Interviewer: The target is a DUF3263 domain-containing protein from Actinomycetes, possibly just one domain of it: MTTDGLSEQDLAVLAVERDGWPGPGAKERAIRERLGITPTRYYQLLNALLDDPRALEHDPVTINRLRRLRDERRERR

The starting binder is a nanobody, numbered sequentially along its chain: DVQLVESGGGLVQPGGSLRLSCAASGFTFSILALGWFRQAPGKEREFIGAIILDFDYTFYAVSVKGRFTISRDNSKNTLYLQMNSLRPEDTAVYYCAAEELTPSSTRDEYDYWGQGTLVTVSS

Computed backbone of the complex, before any changes:
């Protein structure tokens, strides 16, 4: 049973995104250490969360920021 | 359909450099990641590195960190792998691969693969 329908893993992904990282190496280590997954798997989960209304309700600041960045990058492809 | 075509492979001396290209076509906005893999004779396919398109995030296998760099040219829809300080153990067929976006995907398998380009680092 998950709180608000989000799993502990989902919440951990959102927490990593809220934290500030001095660089991509530090974030990658945090992903492996805190969640035990690869960066590819992490971003699969994150991208699904960006389209999940439960995630938006839980952390709208983080989700809206990341959606804006994703939309901008998709336009530049 | 997504198509990936690698080029730029060849023979290079140890310590040398080589730049691989992956021409990508047929993309929709459904692709999560573009990556590079390699397979040496008698070995399993090895992940080299990838870029996560929507987040412009690039990461690498430990074996190539500091020597290989992934970049891309959006205007040409091309992914690059710059390989520096090459060693005989870098000899392999190099593959470009793409990972599809799926709403509830929980896997990290890549969905589309090129045919590969051979890199030989002479000893």

Where do they meet?

Designer: On a mostly helical surface. In the binder's CDR2, F55 lies against target Y43, L46 and L50, while D54 forms salt bridges with target R74 and R77. CDR1 also reaches target Y43, and CDR3 hydrogen-bonds to target T38, T40 and Q44. All structures and outcomes here are computed predictions rather than measured results.

Interviewer: What does F55->R do?

Designer: It ranks far worse. Phenylalanine covers target Y43, L46 and L50, whereas the arginine design has no reliable pose. A charge probably suits this hydrophobic patch poorly.

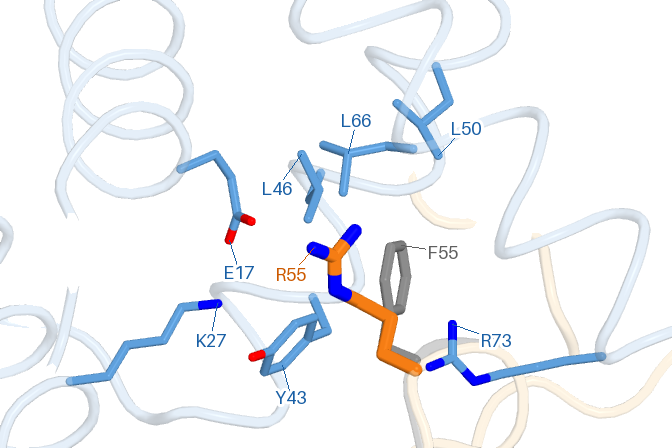
F55->R overlaid on the parent pose near target Y43, L46 and L50, with the old side chain gray, the new orange and target residues blue. Throughout, dashed lines are the polar contacts of just the one model drawn; a bond that most other predictions lack is treated as absent in the text.

Interviewer: And L34->M, in CDR1?

Designer: It is predicted to be harmless, with no gain. Neither side chain keeps contact with the target, so leucine stays.

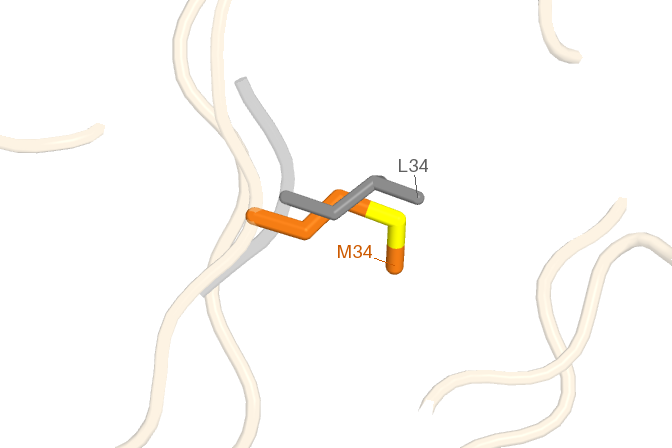
L34->M, with no target residue close enough to draw.

Interviewer: What about D108->N, in CDR3?

Designer: It ranks about the same and is not kept. Aspartate's hydrogen bond to target T38 gives way to a glancing contact with target Q44, suggesting that the bond is dispensable.

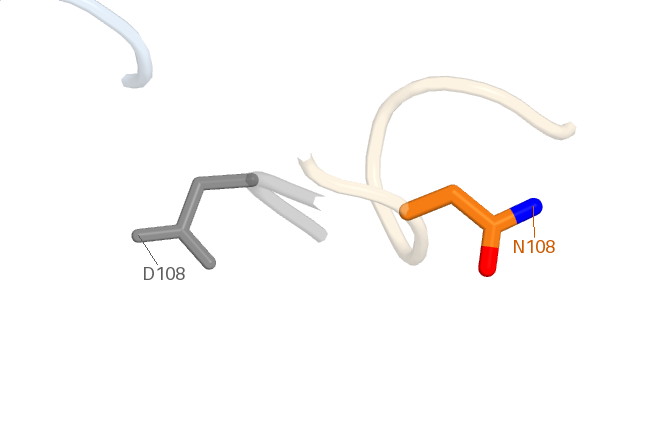
D108->N, with the old binder overlaid on the new pose.

Interviewer: How does D54->E/F55->L/Y110->H fare?

Designer: The calculation strongly disfavors it. The substitutions alter the salt-bridging aspartate, the ring on the hydrophobic patch and the CDR3 tyrosine bonded to target T40. With no dependable pose, this design cannot separate their effects.

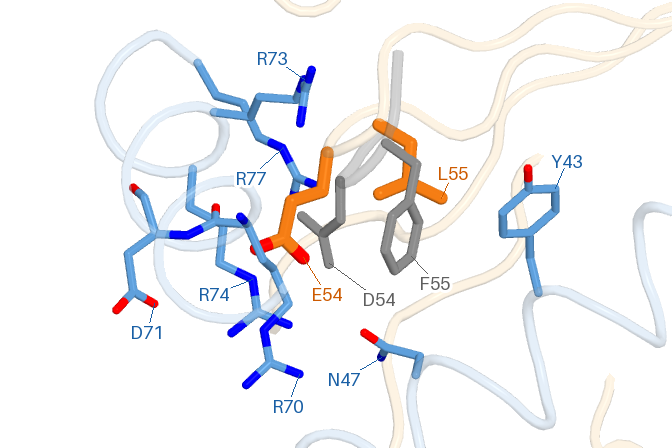
F55->L and D54->E overlaid on the parent pose near target Y43, R74 and R77.

Interviewer: What happens with I31->E, in CDR1?

Designer: Predicted affinity is essentially unchanged. Isoleucine only grazes target R77, and glutamate finds no lasting partner. Contacts shift elsewhere, including a new hydrogen bond from binder Y57 to the backbone of target E28, without net benefit. The starting design remains the parent sequence.

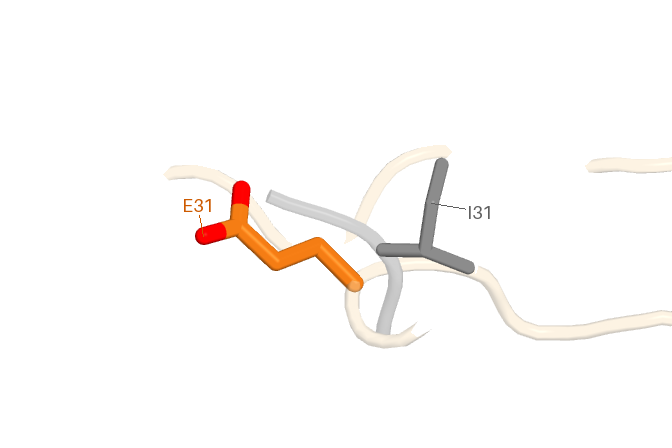
I31->E, with no target residue within drawing range.

Interviewer: And L32->F/E100->K/P103->T?

Designer: This ranks better and becomes the parent sequence. In CDR1, F32 meets target Y43 and Q44 as leucine does, perhaps with a broader face. In CDR3, position 100 stays out of steady contact and T103 brushes target A48. Binder Y57 also gains contact with target P39. No single substitution can take the credit.

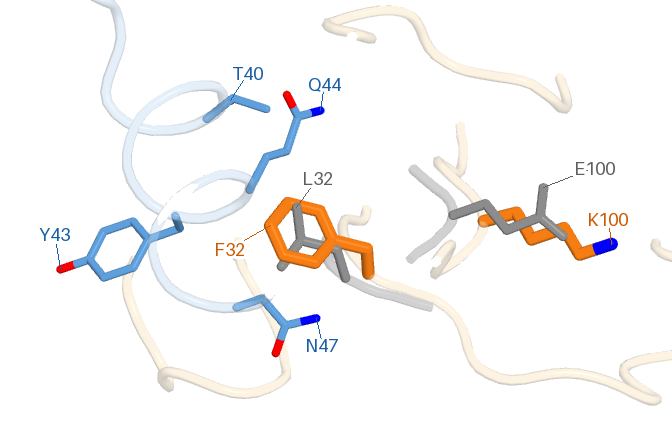
L32->F and E100->K, with target T40, Y43, Q44 and N47.

Interviewer: On that parent sequence, what does F55->Q do?

Designer: It is expected to reduce affinity sharply. The ring here rests on target Y43, L46, N47 and L50, and with glutamine no convincing pose emerges. Glutamine is neutral, so charge alone cannot explain this position's sensitivity.

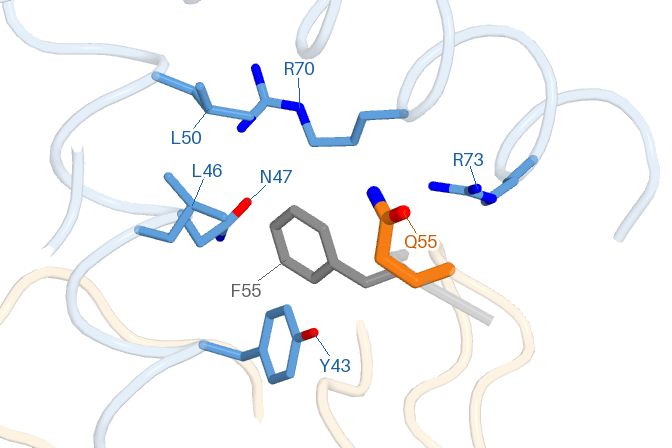
F55->Q overlaid on the parent pose beside target Y43, L46, N47 and L50.

Interviewer: What about F32->N/F55->I/S105->M?

Designer: It is far inferior by the score. The rings at binder 32 and 55 both lie against target Y43, while S105 in CDR3 only skims the helix around target Q44. Losing those rings is a plausible cause, but the new contacts are uncertain.

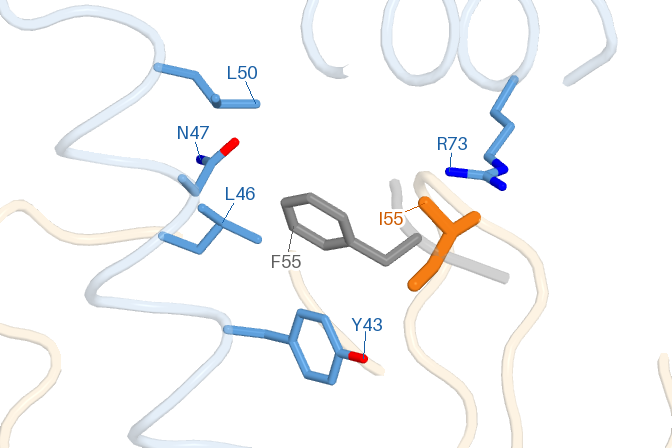
F55->I overlaid on the parent pose near target Y43, L46 and L50.

Interviewer: How about I31->Y/F55->W/E99->N?

Designer: It ranks worse. Binder W55 still covers the hydrophobic patch and extends to target L66 and R70. Binder 31 trades a backbone hydrogen bond with target R77 for packing against target N47 and R74, and N99 in CDR3 keeps the bond to target Q44. However, binder D54 and D56 lose contacts with target R73. The larger ring may displace CDR2, though its effect is not isolated.

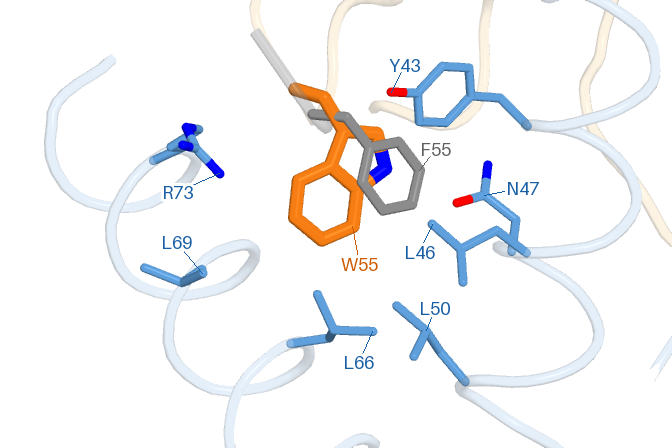
F55->W among target Y43, L46, L50, L66 and R73.

Interviewer: And L53->W/F59->V/T103->W?

Designer: The combination is predicted to be harmful. In the parent sequence's CDR2, L53 leans on target R77 and F59 on target P39 and T40, while binder T103 is peripheral. Added bulk or lost packing could be responsible, but the pose is too uncertain to tell.

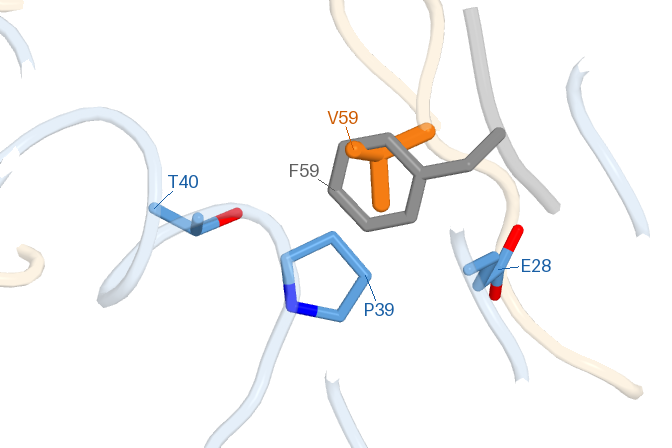
F59->V near target E28, P39 and T40.

Interviewer: What does F55->L do alone?

Designer: It ranks far worse, with no trustworthy pose. Leucine is hydrophobic too, so the patch at target Y43, L46 and L50 seems to need the size and flat shape of a phenyl ring.

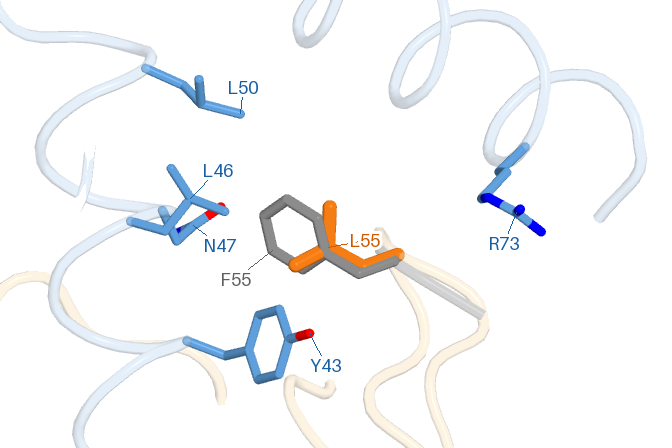
F55->L beside target Y43, L46, N47 and L50.

Interviewer: What about F55->E/L101->Y/R107->Y?

Designer: It is heavily disfavored by the calculation, so the parent sequence stands. In CDR3, L101 lightly touches target N47 and R74, and R107 makes a backbone hydrogen bond with target Q44. Their replacements cannot be placed reliably. Losing binder F55 could be enough to explain the drop.

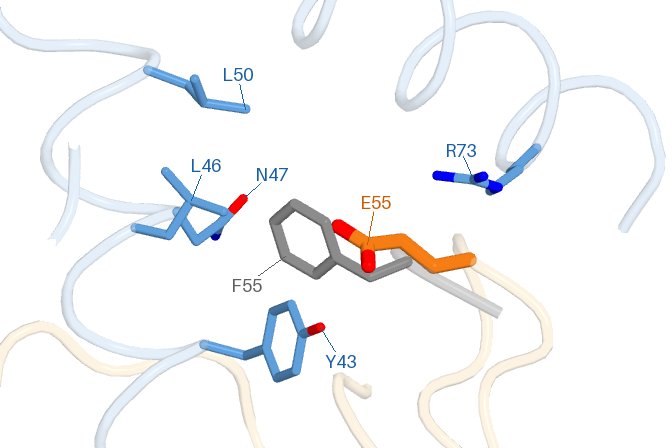
F55->E overlaid on the parent pose near target Y43, L46 and L50.

Interviewer: And F32->W?

Designer: It is expected to enhance affinity, and it joins the parent sequence. The contacts do not explain why: tryptophan gives up packing against target Y43 and Q44 and merely grazes target R77, while binder D108 loses contact with target T40.

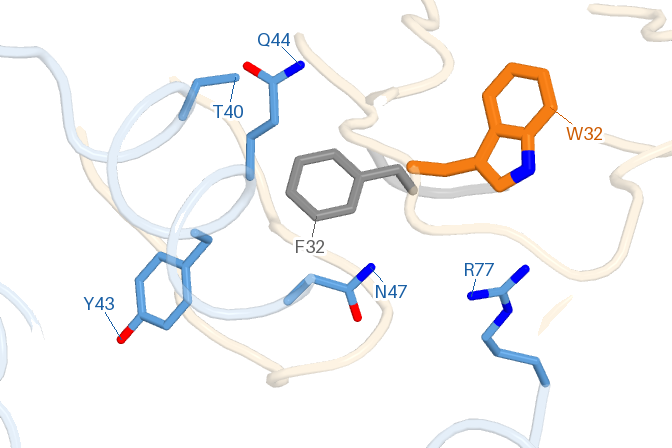
F32->W with target Y43, Q44 and R77.

Interviewer: How does D54->E/F59->M/T103->N compare?

Designer: It is inferior by the score and is dropped. The nanobody sits differently: E54 lacks aspartate's salt bridges to target R74 and R77, M59 meets target P24 and K27 instead of P39, and N103 has no steady partner. Glutamate keeps the charge, so side-chain length may matter, although the other substitutions could also drive the shift.

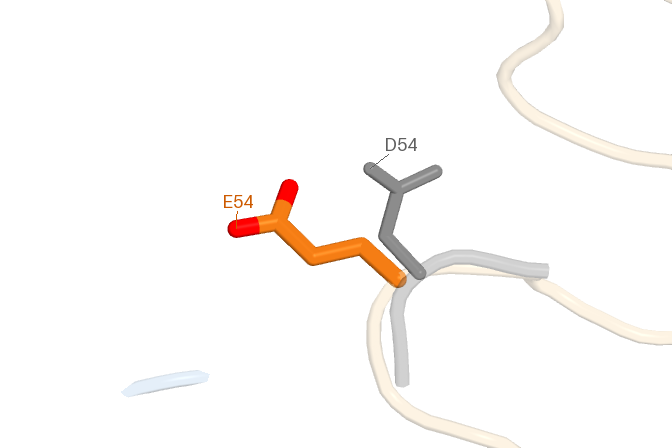
D54->E, with the old binder overlaid on the new pose.

Interviewer: What about F29->S/W32->F/E99->L?

Designer: It is far superior by the score and becomes the parent sequence. In CDR1, F29 has no steady contact by this stage, whereas S29 makes a backbone hydrogen bond with target R77. The restored F32 lies against target Y43, Q44 and N47. Binder L99, like the glutamate it replaces, only brushes target T40, adding a light touch on target Q44. Since tryptophan outranks phenylalanine when position 32 changes alone, the gain probably depends on the substitution at 29, 99 or both.

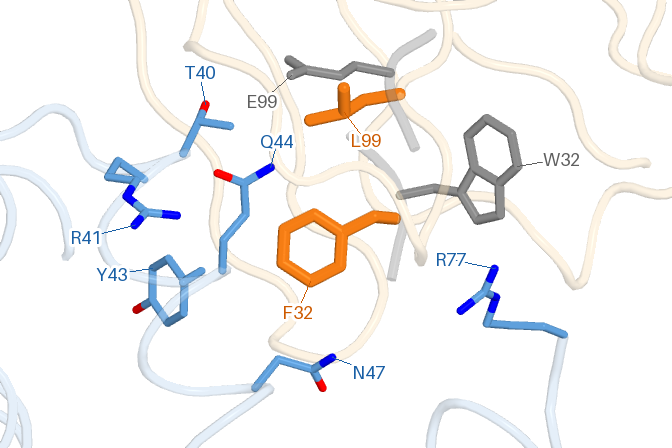
W32->F and E99->L near target T40, Y43, Q44 and N47.

Interviewer: And F32->M?

Designer: It ranks worse. Methionine still reaches target Y43 and Q44, but touches target T40 in place of N47. Binder F55 also loses target N47, and backbone hydrogen bonds from binder T28 to target R77 and binder D54 to target R73 disappear. A ring here may help seat both loops.

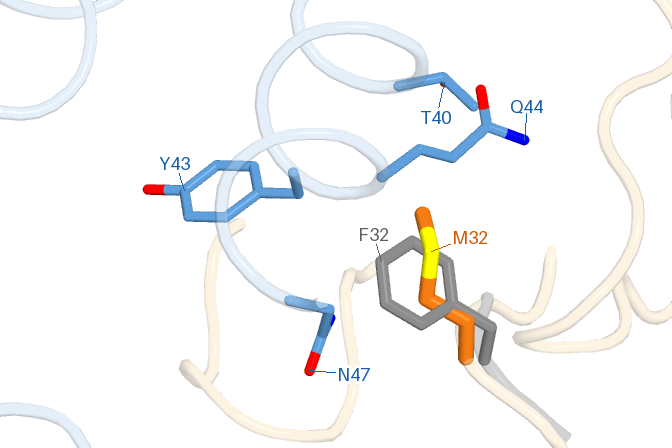
F32->M beside target T40, Y43, Q44 and N47.

Interviewer: Which design ranks best overall?

Designer: The one carrying F29->S/L32->F/E99->L/E100->K/P103->T, which ranks far better than the start and has a confidently predicted interface: DVQLVESGGGLVQPGGSLRLSCAASGFTSSIFALGWFRQAPGKEREFIGAIILDFDYTFYAVSVKGRFTISRDNSKNTLYLQMNSLRPEDTAVYYCAALKLTTSSTRDEYDYWGQGTLVTVSS

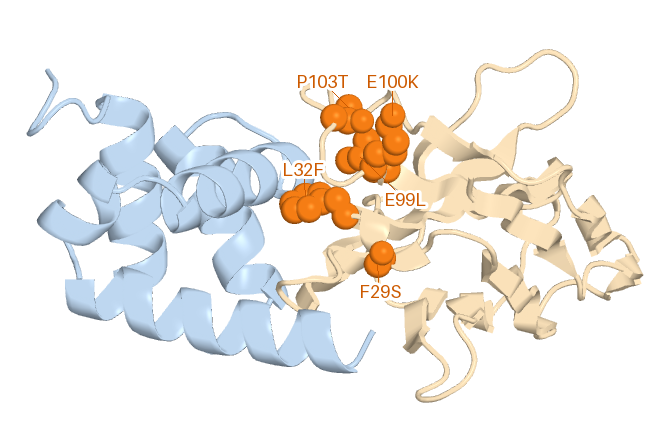
The final complex, with the target pale blue, the binder pale orange and side chains that differ from the start as orange spheres.

Interviewer: So what does this target want from a binder?

Designer: Above all, the predictions favor phenylalanine at binder 55, against target Y43, L46, N47 and L50. Arginine, glutamine and leucine are each strongly disfavored there, and every combination replacing it ranks worse. At binder 32, they favor an aromatic side chain, with phenylalanine beside target Y43 and Q44 in the best design.

Around that core, the favored design pairs binder D54 with target R74 and R77, and binder K65 with target E28. Binder Y57 and F59 cover target P39, and CDR1, with a small serine at 29, makes backbone hydrogen bonds with target R77. These roles are not tested singly, nor is the leucine at binder 99. Binder 31, 34 and 108 tolerate the single substitutions tried, without gain. The predictions argue chiefly against replacing binder F55 or removing the ring at 32, and more tentatively against lengthening D54 or replacing F59.